The target is the outer membrane lipoprotein Blc.

Target sequence: MKIRRKTSLTAMTLLTALLHAGCAGVPDGVQVVAGFELDRYLGTWYEIARFDHSFERGMTNVTANYSMRDDGGVSVVNRGYDVRKDRWDDASGKAYFVGEPDVGQLKVSFFGPFYGGYNIIELDQNRYQYALVAGPDRGYLWILARSPKLDQDVLSALVNKAKNLNFPTDELIYVDHTAPK

Starting minibinder: MMTKEELIEKIIEEVKFLGGAISRYEDDEPIIDDGNYEELRKEVSTWDNERLEKFLEYLKKMR

Backbone model:
């Protein structure tokens, strides 16, 4: 008569798997894009939608410009019109890949040596015309496009993806890109 | 006018509120602060008051 016992996995094996599967700076349960090509992502992006944070509160005409640094990182220039102050503001920062350069997971700094997560969770892989970007948690989300207007079917699909990933999409601010006077 | 010690304590409070949205990185991994703020305190303690004040203003804008 053979007695069979199931061998339990050690807590060490489970802990190791959790550490490797848990990417710090990426919201839990959110997948970053693969096959990312940085050279196609460079240039100007219009911010179509955001969650509200003090660093861009009340801003219209918000854009981000990405270019190569000599060190292989990305130069970041964010620009927006502050309606309350009646002026344009910009912020300059730098970004680097967290891991491999073909994975859409980056970290961005506007005050060194401190970084926040920049996670591309949806991307127009064919023409790089739109992107859905999550920050380090579900309180940070952007919809970016190469034009100041995004096709409504595409916009709805991006918002629905974010909603299905449990982002609070009812709180999204949709950015005005008409010319300020 | 805040002292250096007061500025550092306010910086720690803001980083706690932000819950890891702003982190230092080591070997391509963010340093996860689940109560171990001694390394952050060590870093910002080397700064002058002007830099501490600017960082505190920056952190408040991240809210």
């Amino acid at each position: 008569m053979k007695i069979r016992r199931k061998t339990s996995l050690t807590a060490m094996t489970l802990l190791t798997a959790l550490l490797h599967a848990g990417c710090a700076g990426v919201p839990d349960g959110v997948q970053v894009v693969a096959g990312f090509e940085l050279d196609r992502y460079l240039g100007t992006w219009y911010e179509i939608a955001r969650f509200d944070h003090s660093f861009e509160r009340g801003m219209t005409n918000v854009t981000a410009n990405y270019s190569m640094r000599d060190d292989g990182g990305v130069s970041v220039v964010n620009r927006g019109y502050d309606v309350r102050k009646d002026r344009w503001d910009d912020a300059s920062g730098k970004a680097y890949f967290v891991g491999e350069p073909d994975v859409g997971q980056l970290k961005v700094s506007f005050f060194g040596p401190f970084y926040g997560g920049y996670n591309i969770i949806e991307l127009d892989q064919n023409r790089y015309q739109y992107a859905l970007v999550a920050g380090p948690d579900r309180g940070y989300l952007w919809i970016l496009a190469r034009s100041p207007k995004l096709d409504q079917d595409v916009l709805s699909a991006l918002v629905n993806k974010a909603k299905n990933l449990n982002f609070p999409t009812d709180e999204l601010i949709y950015v005005d890109h008409t010319a300020p006077k | 006018m805040m002292t250096k010690e007061e500025l550092i304590e306010k910086i720690i409070e803001e980083v706690k509120f932000l819950g890891g949205a702003i982190s230092r990185y080591e070997d391509d991994e963010p340093i996860i602060d689940d109560g171990n703020y001694e390394e952050l305190r060590k870093e910002v303690s080397t700064w002058d008051n002007e830099r501490l004040e600017k960082f505190l203003e920056y952190l408040k804008k991240m809210r």

Every structure and binding outcome here comes from computation, and none has been measured.

## Mutant 1: Four scattered positions

What happens when the binder takes P30I, E43D, R51M and R63N together? P30 rests against target A24 and R51 against target F111, while E43 grazes target P113 and R63 skims target H53, S54 and R57.

Prediction: The mutant ranks worse than the starting design, which remains the baseline. It cannot be placed reliably on the target, so the contacts cannot tell us which change is responsible.

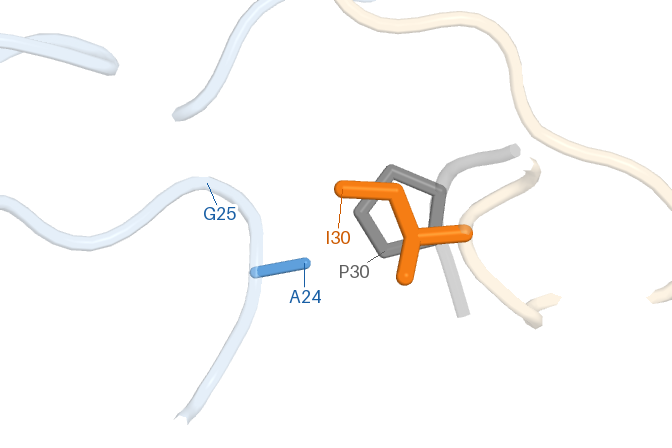
P30I overlaid on the baseline pose near target A24 and G25, with the old side chain in gray, the new one in orange and target residues in blue. Throughout, dashed lines are the polar contacts of just the one model drawn; some don't hold up in repeat predictions, and the text doesn't count them.

## Mutant 2: A ring at position 24

How does R24Y fare alone? The arginine sits in a binder loop and lies against target P113 and F114.

Prediction: Predicted binding is reduced. No dependable arrangement of the complex emerges, but a rigid aromatic ring may fit beside these two target rings less easily than arginine's flexible chain does.

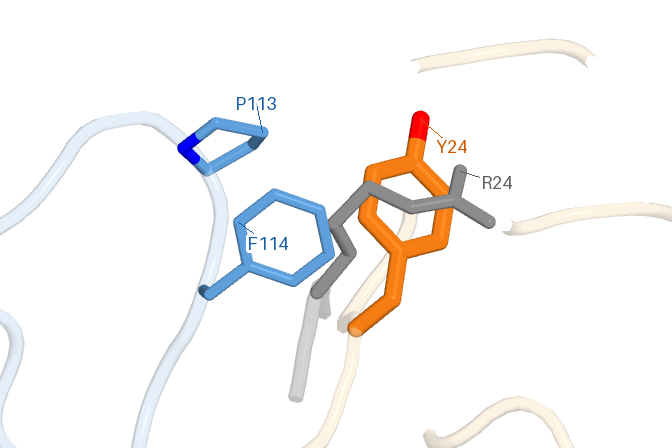
R24Y beside target P113 and F114.

## Mutant 3: Trading tyrosine and arginine

What if Y58R and R63Y swap two binder side chains? Y58, in helix 3, leans on target F110 and F111, while the terminal R63 only brushes target H53, S54 and R57.

Prediction: The swap is predicted to impair binding severely, and the binder's placement becomes uncertain. Putting a charge where a ring met two phenylalanines is a plausible cause, though R63Y may contribute.

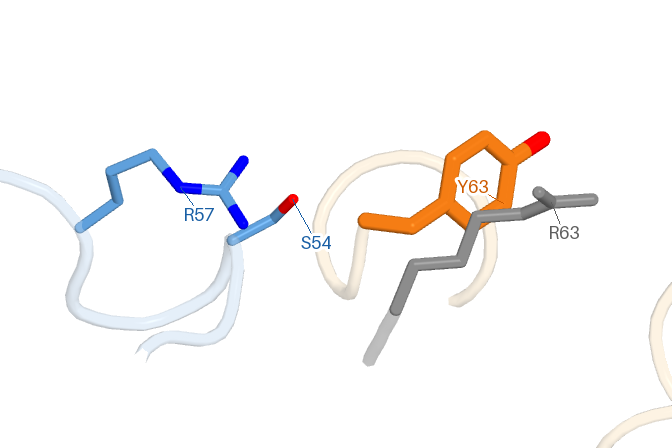
R63Y near target S54 and R57, overlaid on the baseline pose.

## Mutant 4: The central loop and the far end

What do E29L, P30A, Y58S and R63E do? Binder E29 has no lasting partner, P30 meets target A24, Y58 covers target F110 and F111, and R63 skims target H53, S54 and R57.

Prediction: This mutant ranks far lower, with no trustworthy docking geometry. Serine is probably too small and polar to replace the tyrosine ring, but the other changes prevent a firm attribution.

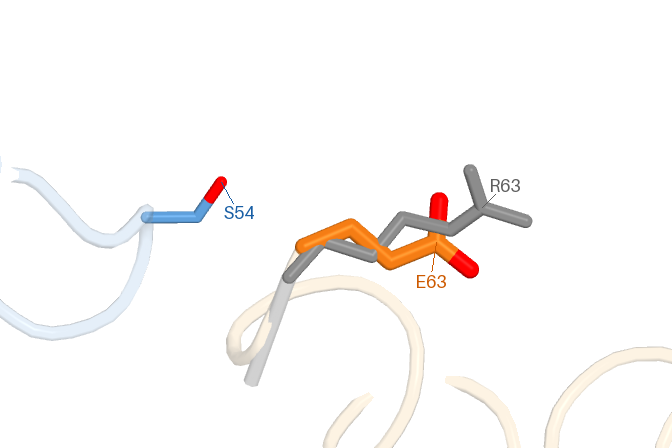
R63E near target S54, superimposed on the baseline pose.

## Mutant 5: Leucines and altered charges

How about E29L, E43T, K54E and Y58L? Binder E29 makes no regular contact and E43 just reaches target P113. In helix 3, K54 touches target F111, and Y58 touches target F110 and F111.

Prediction: The set is predicted to be highly damaging, and the complex is again poorly defined. Every mutant that replaces Y58 has fallen steeply, which suggests that its ring matters, although none changes it alone.

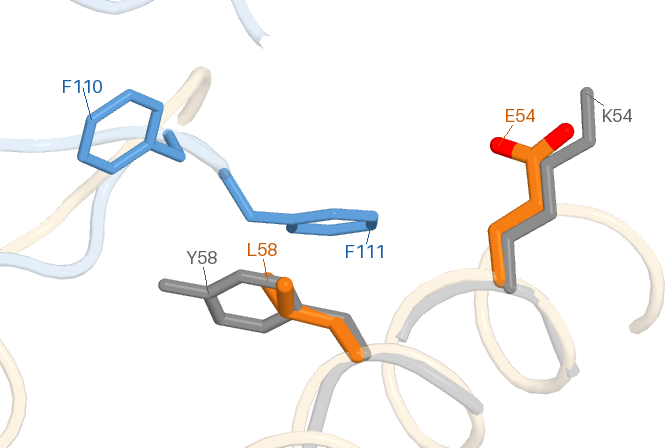
Y58L and K54E by target F110 and F111, overlaid on the baseline pose.

## Mutant 6: Around two target phenylalanines

What follows from I22L, R24L, L40M and K54E? Binder I22 in the loop and L40 in helix 2 both contact target F114. R24 lies along target P113 and F114, and K54 along target F111.

Prediction: Predicted binding is improved, and all four changes enter the baseline.

The binder settles into a different position. L24, M40 and E54 keep their predecessors' partners, while L22 only grazes target Y115 and G116. Binder Y25 gains a backbone hydrogen bond with target P113, E43 closes onto that proline, and V44 reaches target F114. Binder D28 leaves target V98. Leucine and flexible methionine may let the binder wrap this nonpolar loop more closely, but the credit belongs to the group.

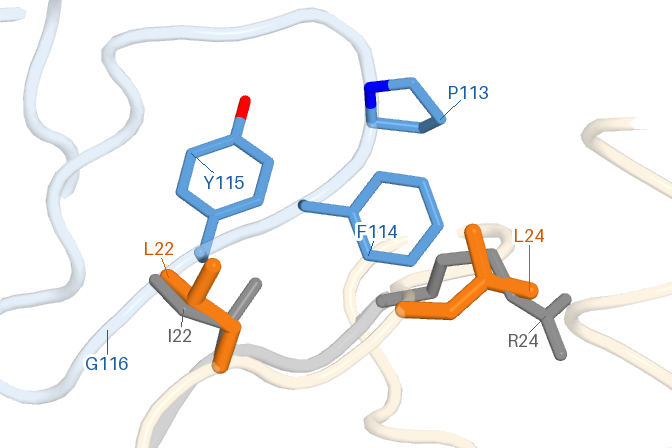
R24L and I22L with target P113, F114, Y115 and G116.

## Mutant 7: A hydroxyl and an acid

What is the effect of Y25F with D34H? Binder Y25 lies against target K107 and Y115 and shares a backbone hydrogen bond with target P113. D34, in helix 2, has no stable target contact.

Prediction: The pair ranks much worse. F25 keeps the tyrosine's contacts, but the binder moves. Its W47 reaches target P113, and salt bridges break between binder E26 and target R4 and between binder D28 and target K107. Either the hydroxyl or the aspartate may have helped position the acidic loop.

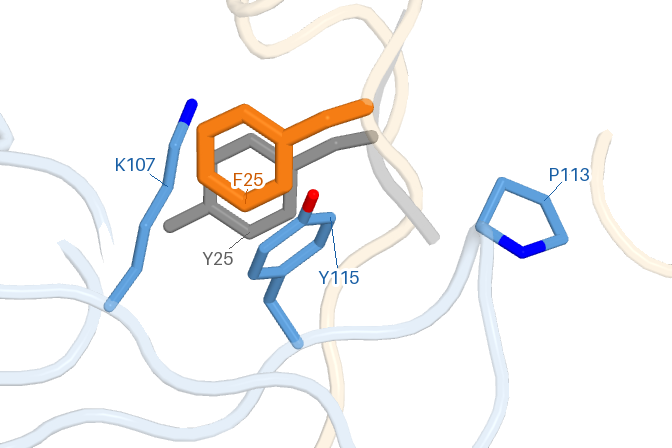
Y25F among target K107, P113 and Y115.

## Mutant 8: Near the target's N-terminus

How do the loop changes I31V and D33H fare? Binder I31 rests on target R4, and D33 has no consistent partner.

Prediction: They are predicted to impair binding. Neither new residue holds a target contact, and binder E26 loses its salt bridge to target R4, although binder W47 picks up target P113. The shorter valine or the lost negative charge could alter how the loop sits.

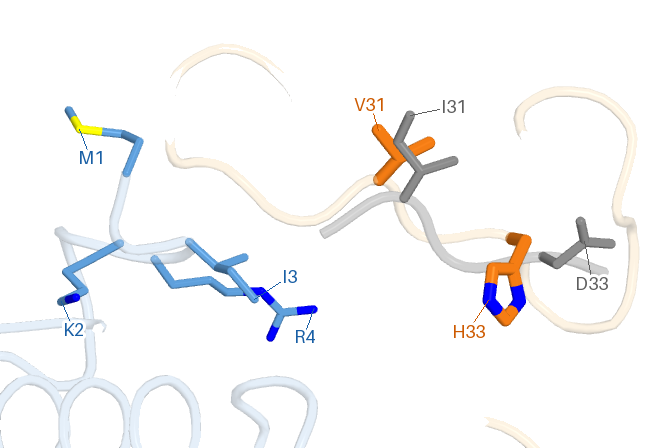
I31V and D33H with target M1, K2, I3 and R4.

## Mutant 9: Two valines

What comes of I12V and A21V? Binder I12, in helix 1, does not engage the target, while the loop residue A21 sits against target P136 and Y140.

Prediction: The mutant ranks higher and becomes the baseline. V21 keeps the same partners, perhaps covering their rings more fully, though V12 could help indirectly without touching the target. The salt bridge from binder E26 to target R4 disappears here too, so it seems dispensable.

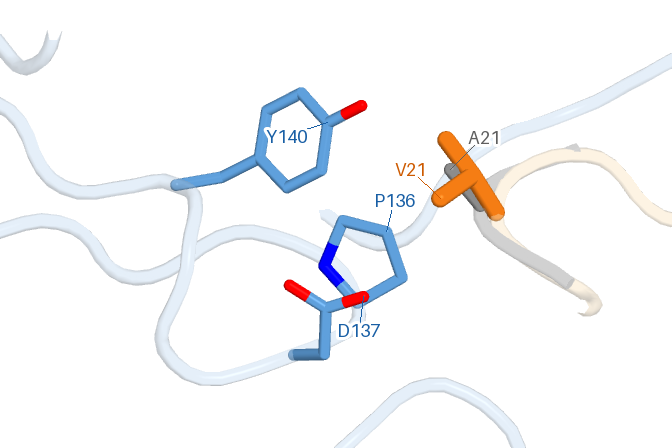
A21V beside target P136, D137 and Y140.

## Mutant 10: The binder's tail

What do K61R and R63Y bring? Binder K61 rests against target F55 and bonds to it backbone to backbone. R63 has a similar hydrogen bond with target S54.

Prediction: Predicted binding is reduced. Y63 keeps its backbone bond, R61 adds contacts with target S54 and F55, and binder R51 gains a hydrogen bond to the backbone of target G112. However, binder Y25 loses its backbone bond with target P113, which may outweigh those gains.

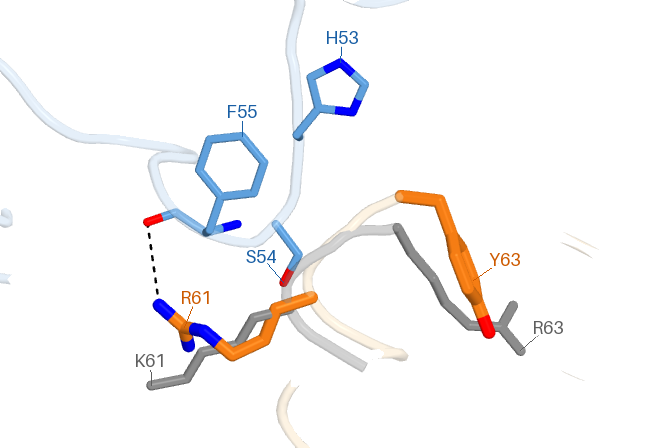
K61R and R63Y alongside target H53, S54 and F55.

## Mutant 11: Shorter polar side chains

Where do E43D and R63Q leave the design? E43 in binder helix 2 presses against target P113, and the backbone of R63 hydrogen-bonds with that of target S54.

Prediction: It ranks far lower, and no reliable binding mode is found. Aspartate keeps the charge but offers one less methylene to the proline. That might matter, as might losing the terminal arginine's charge.

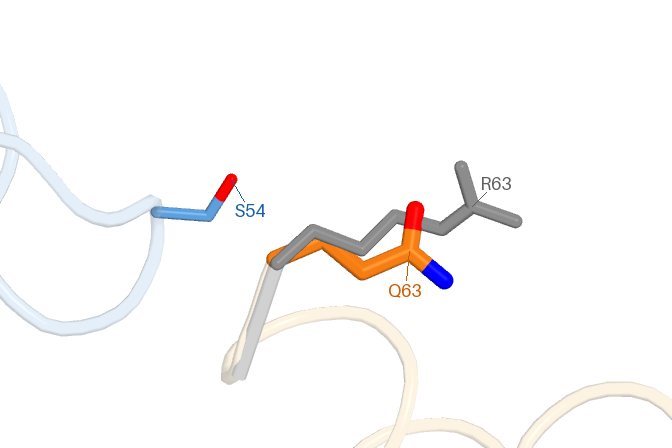
R63Q near target S54, overlaid on the baseline pose.

## Mutant 12: Away from the contact surface

What happens with F17I, D27N, I32T and G35E? These binder positions span helix 1, the central loop and helix 2, and none is in sustained contact with the target.

Prediction: The combination is predicted to be advantageous, and all four changes are kept. The new residues also stay off the target. Elsewhere, binder I31 now meets target F114, and binder Y25 moves from target K107 and Y115 onto P113. An indirect reshaping of the loop is possible, but the contacts single out no change.

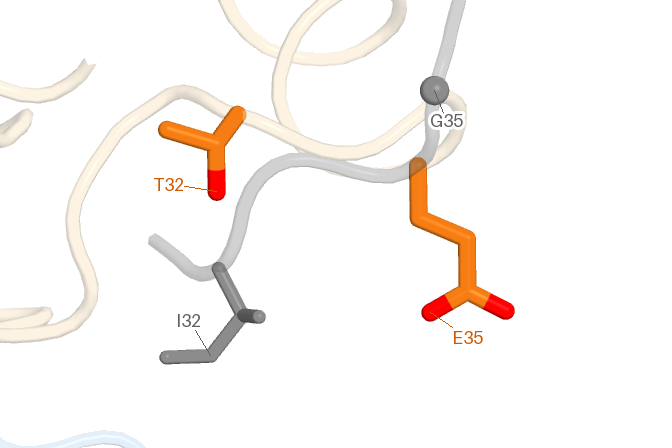
I32T and G35E, with the old binder overlaid on the new pose and no target residue near enough to draw.

## Mutant 13: Isoleucines and a glutamate

How does the binder take L18I, L22I, L24I and Y25E? L18 brushes target D137 and Y140, and L22 brushes target Y115 and G116. L24 lies on target P113 and F114, while Y25 meets P113 through both packing and a backbone hydrogen bond.

Prediction: Predicted binding is sharply reduced. In the repositioned binder, I18 and I22 reach target F114 and W47 reaches target P113. But I24 hardly meets P113, E25 disengages, and V21 loses target Y140. A charge at 25 and branching near the backbone at 24 may both suit this nonpolar surface poorly.

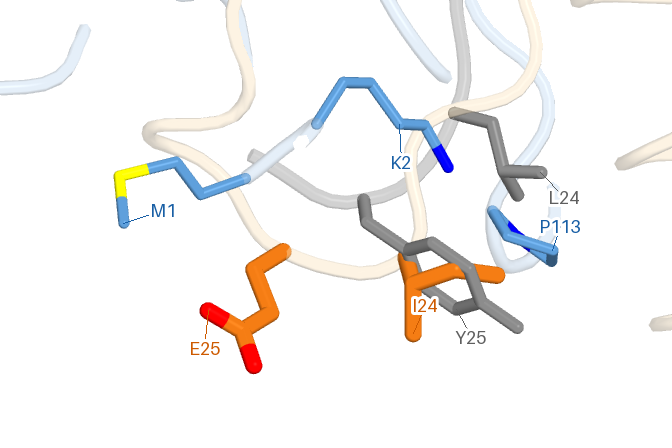
Y25E and L24I with target M1, K2 and P113, the old binder overlaid on the new pose.

## Mutant 14: Proline in the loop

What does E26P do by itself? This binder glutamate currently forms a salt bridge with target K107.

Prediction: The change is predicted to improve binding and joins the baseline. P26 has no lasting target contact, yet binder Y25 regains target Y115, W47 meets target P113, and R51 hydrogen-bonds to the backbone of target G112. Proline restricts backbone motion, so it may hold the loop in a useful shape.

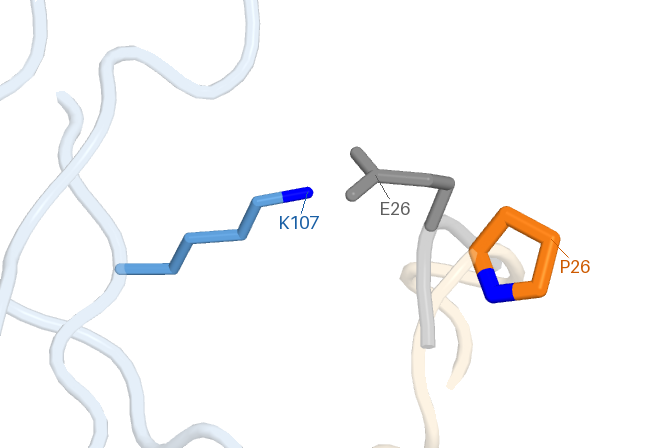
E26P with target K107.

## Mutant 15: Methionine for lysine

What about K61M alone? This lysine in binder helix 3 lies against target F55, and their backbones share a hydrogen bond.

Prediction: Predicted binding is essentially unchanged, and the baseline keeps K61. Methionine preserves both interactions and adds a backbone bond with target S54, suggesting that the positive charge contributes little here.

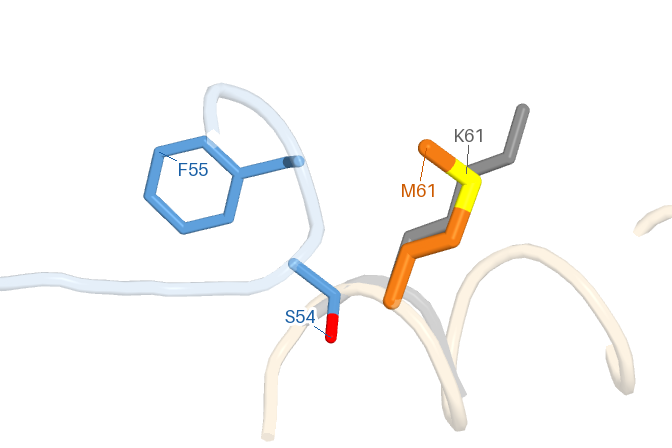
K61M next to target S54 and F55.

## Mutant 16: Redistributing charge

How do Y25K, E29S, R51K and M62D fare? Binder Y25 contacts target P113 and Y115, with a backbone bond to the former, and E29 grazes target A24. R51 lies on target F111 and bonds to the backbone of target G112, while the M62 backbone bonds to target Y140.

Prediction: The mutant ranks far worse, with its position on the target unresolved. Lysine lacks both tyrosine's flat ring and arginine's broad hydrogen-bonding group, so either loss could hurt, as could the other two changes.

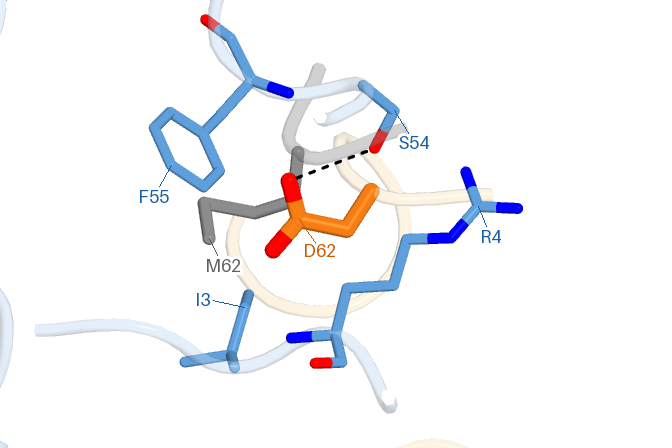
M62D with target I3, R4, S54 and F55.

## Mutant 17: Aromatics and backbone partners

What results from S23I, W47S, F55Y and K61Q? Binder S23 shares a backbone bond with target Y115, and W47 touches target F111, P113 and F114. The binder's F55 contacts target F111 and F114, while K61 rests on and bonds with the target's own F55.

Prediction: These changes are predicted to be very damaging, so the baseline stands. The binder reorients, leaving S47 out of contact and I23 and Q61 with only glancing ones. Y55 spans target F111 through F114, and binder I11 and Y58 reach target F114. Binder Y25 leaves target P113 for K107, and binder D28 loses its salt bridge to that lysine. Removing the large tryptophan ring plausibly contributes, though it is not tested alone.

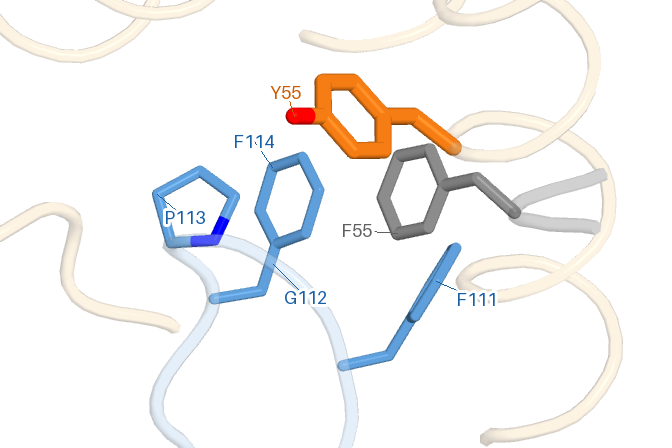
Binder F55Y with target F111, G112, P113 and F114.

## What Blc wants from a binder

The best design combines mutants 6, 9, 12 and 14, and ranks far better than the start, with a confidently predicted interface.

Final sequence: MMTKEELIEKIVEEVKILGGVLSLYPNDEPITDDENYEEMRKEVSTWDNERLEEFLEYLKKMR

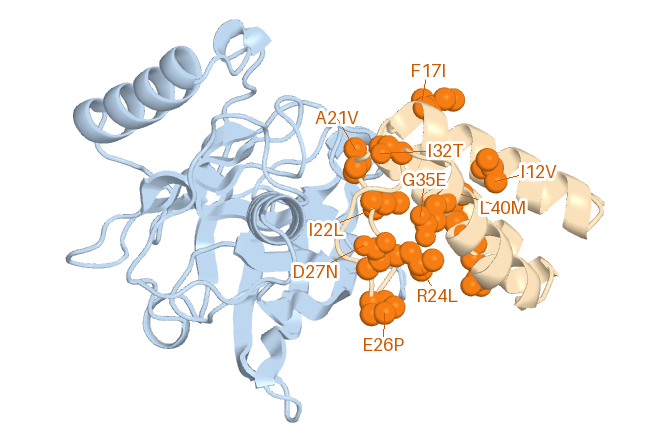
The whole final complex, with the target in pale blue, the binder in pale orange and side chains that differ from the start as orange spheres.

The predictions favor a nonpolar cradle around the target loop from F110 to Y115. The binder supplies aromatic rings at Y25, W47, F55 and Y58, and aliphatic side chains at L24, I31, M40 and V44. Its long charged residues E43, R51 and E54 also lie against this loop, probably through their carbon chains. Binder V21 covers a second patch at target P136 and Y140.

The favored hydrogen bonds largely involve backbone: binder S23 with target Y115, Y25 with target P113, R51 with target G112, and binder residues 61 to 63 with target F55, Y140 and S54. Binder D28 offers an acid to target K107. Position 26 does better with proline than glutamate, and position 61 accepts lysine or methionine.

The predictions disfavor tyrosine at binder position 24. They also argue against replacing the binder's interface aromatics or shortening E43, though that evidence comes from combined changes. Every mutant that replaces R63 ranks lower too, with the same caveat. Extra contacts alone do not ensure better predicted binding, and the shape of the binder's central loop appears to matter even at positions that do not touch Blc.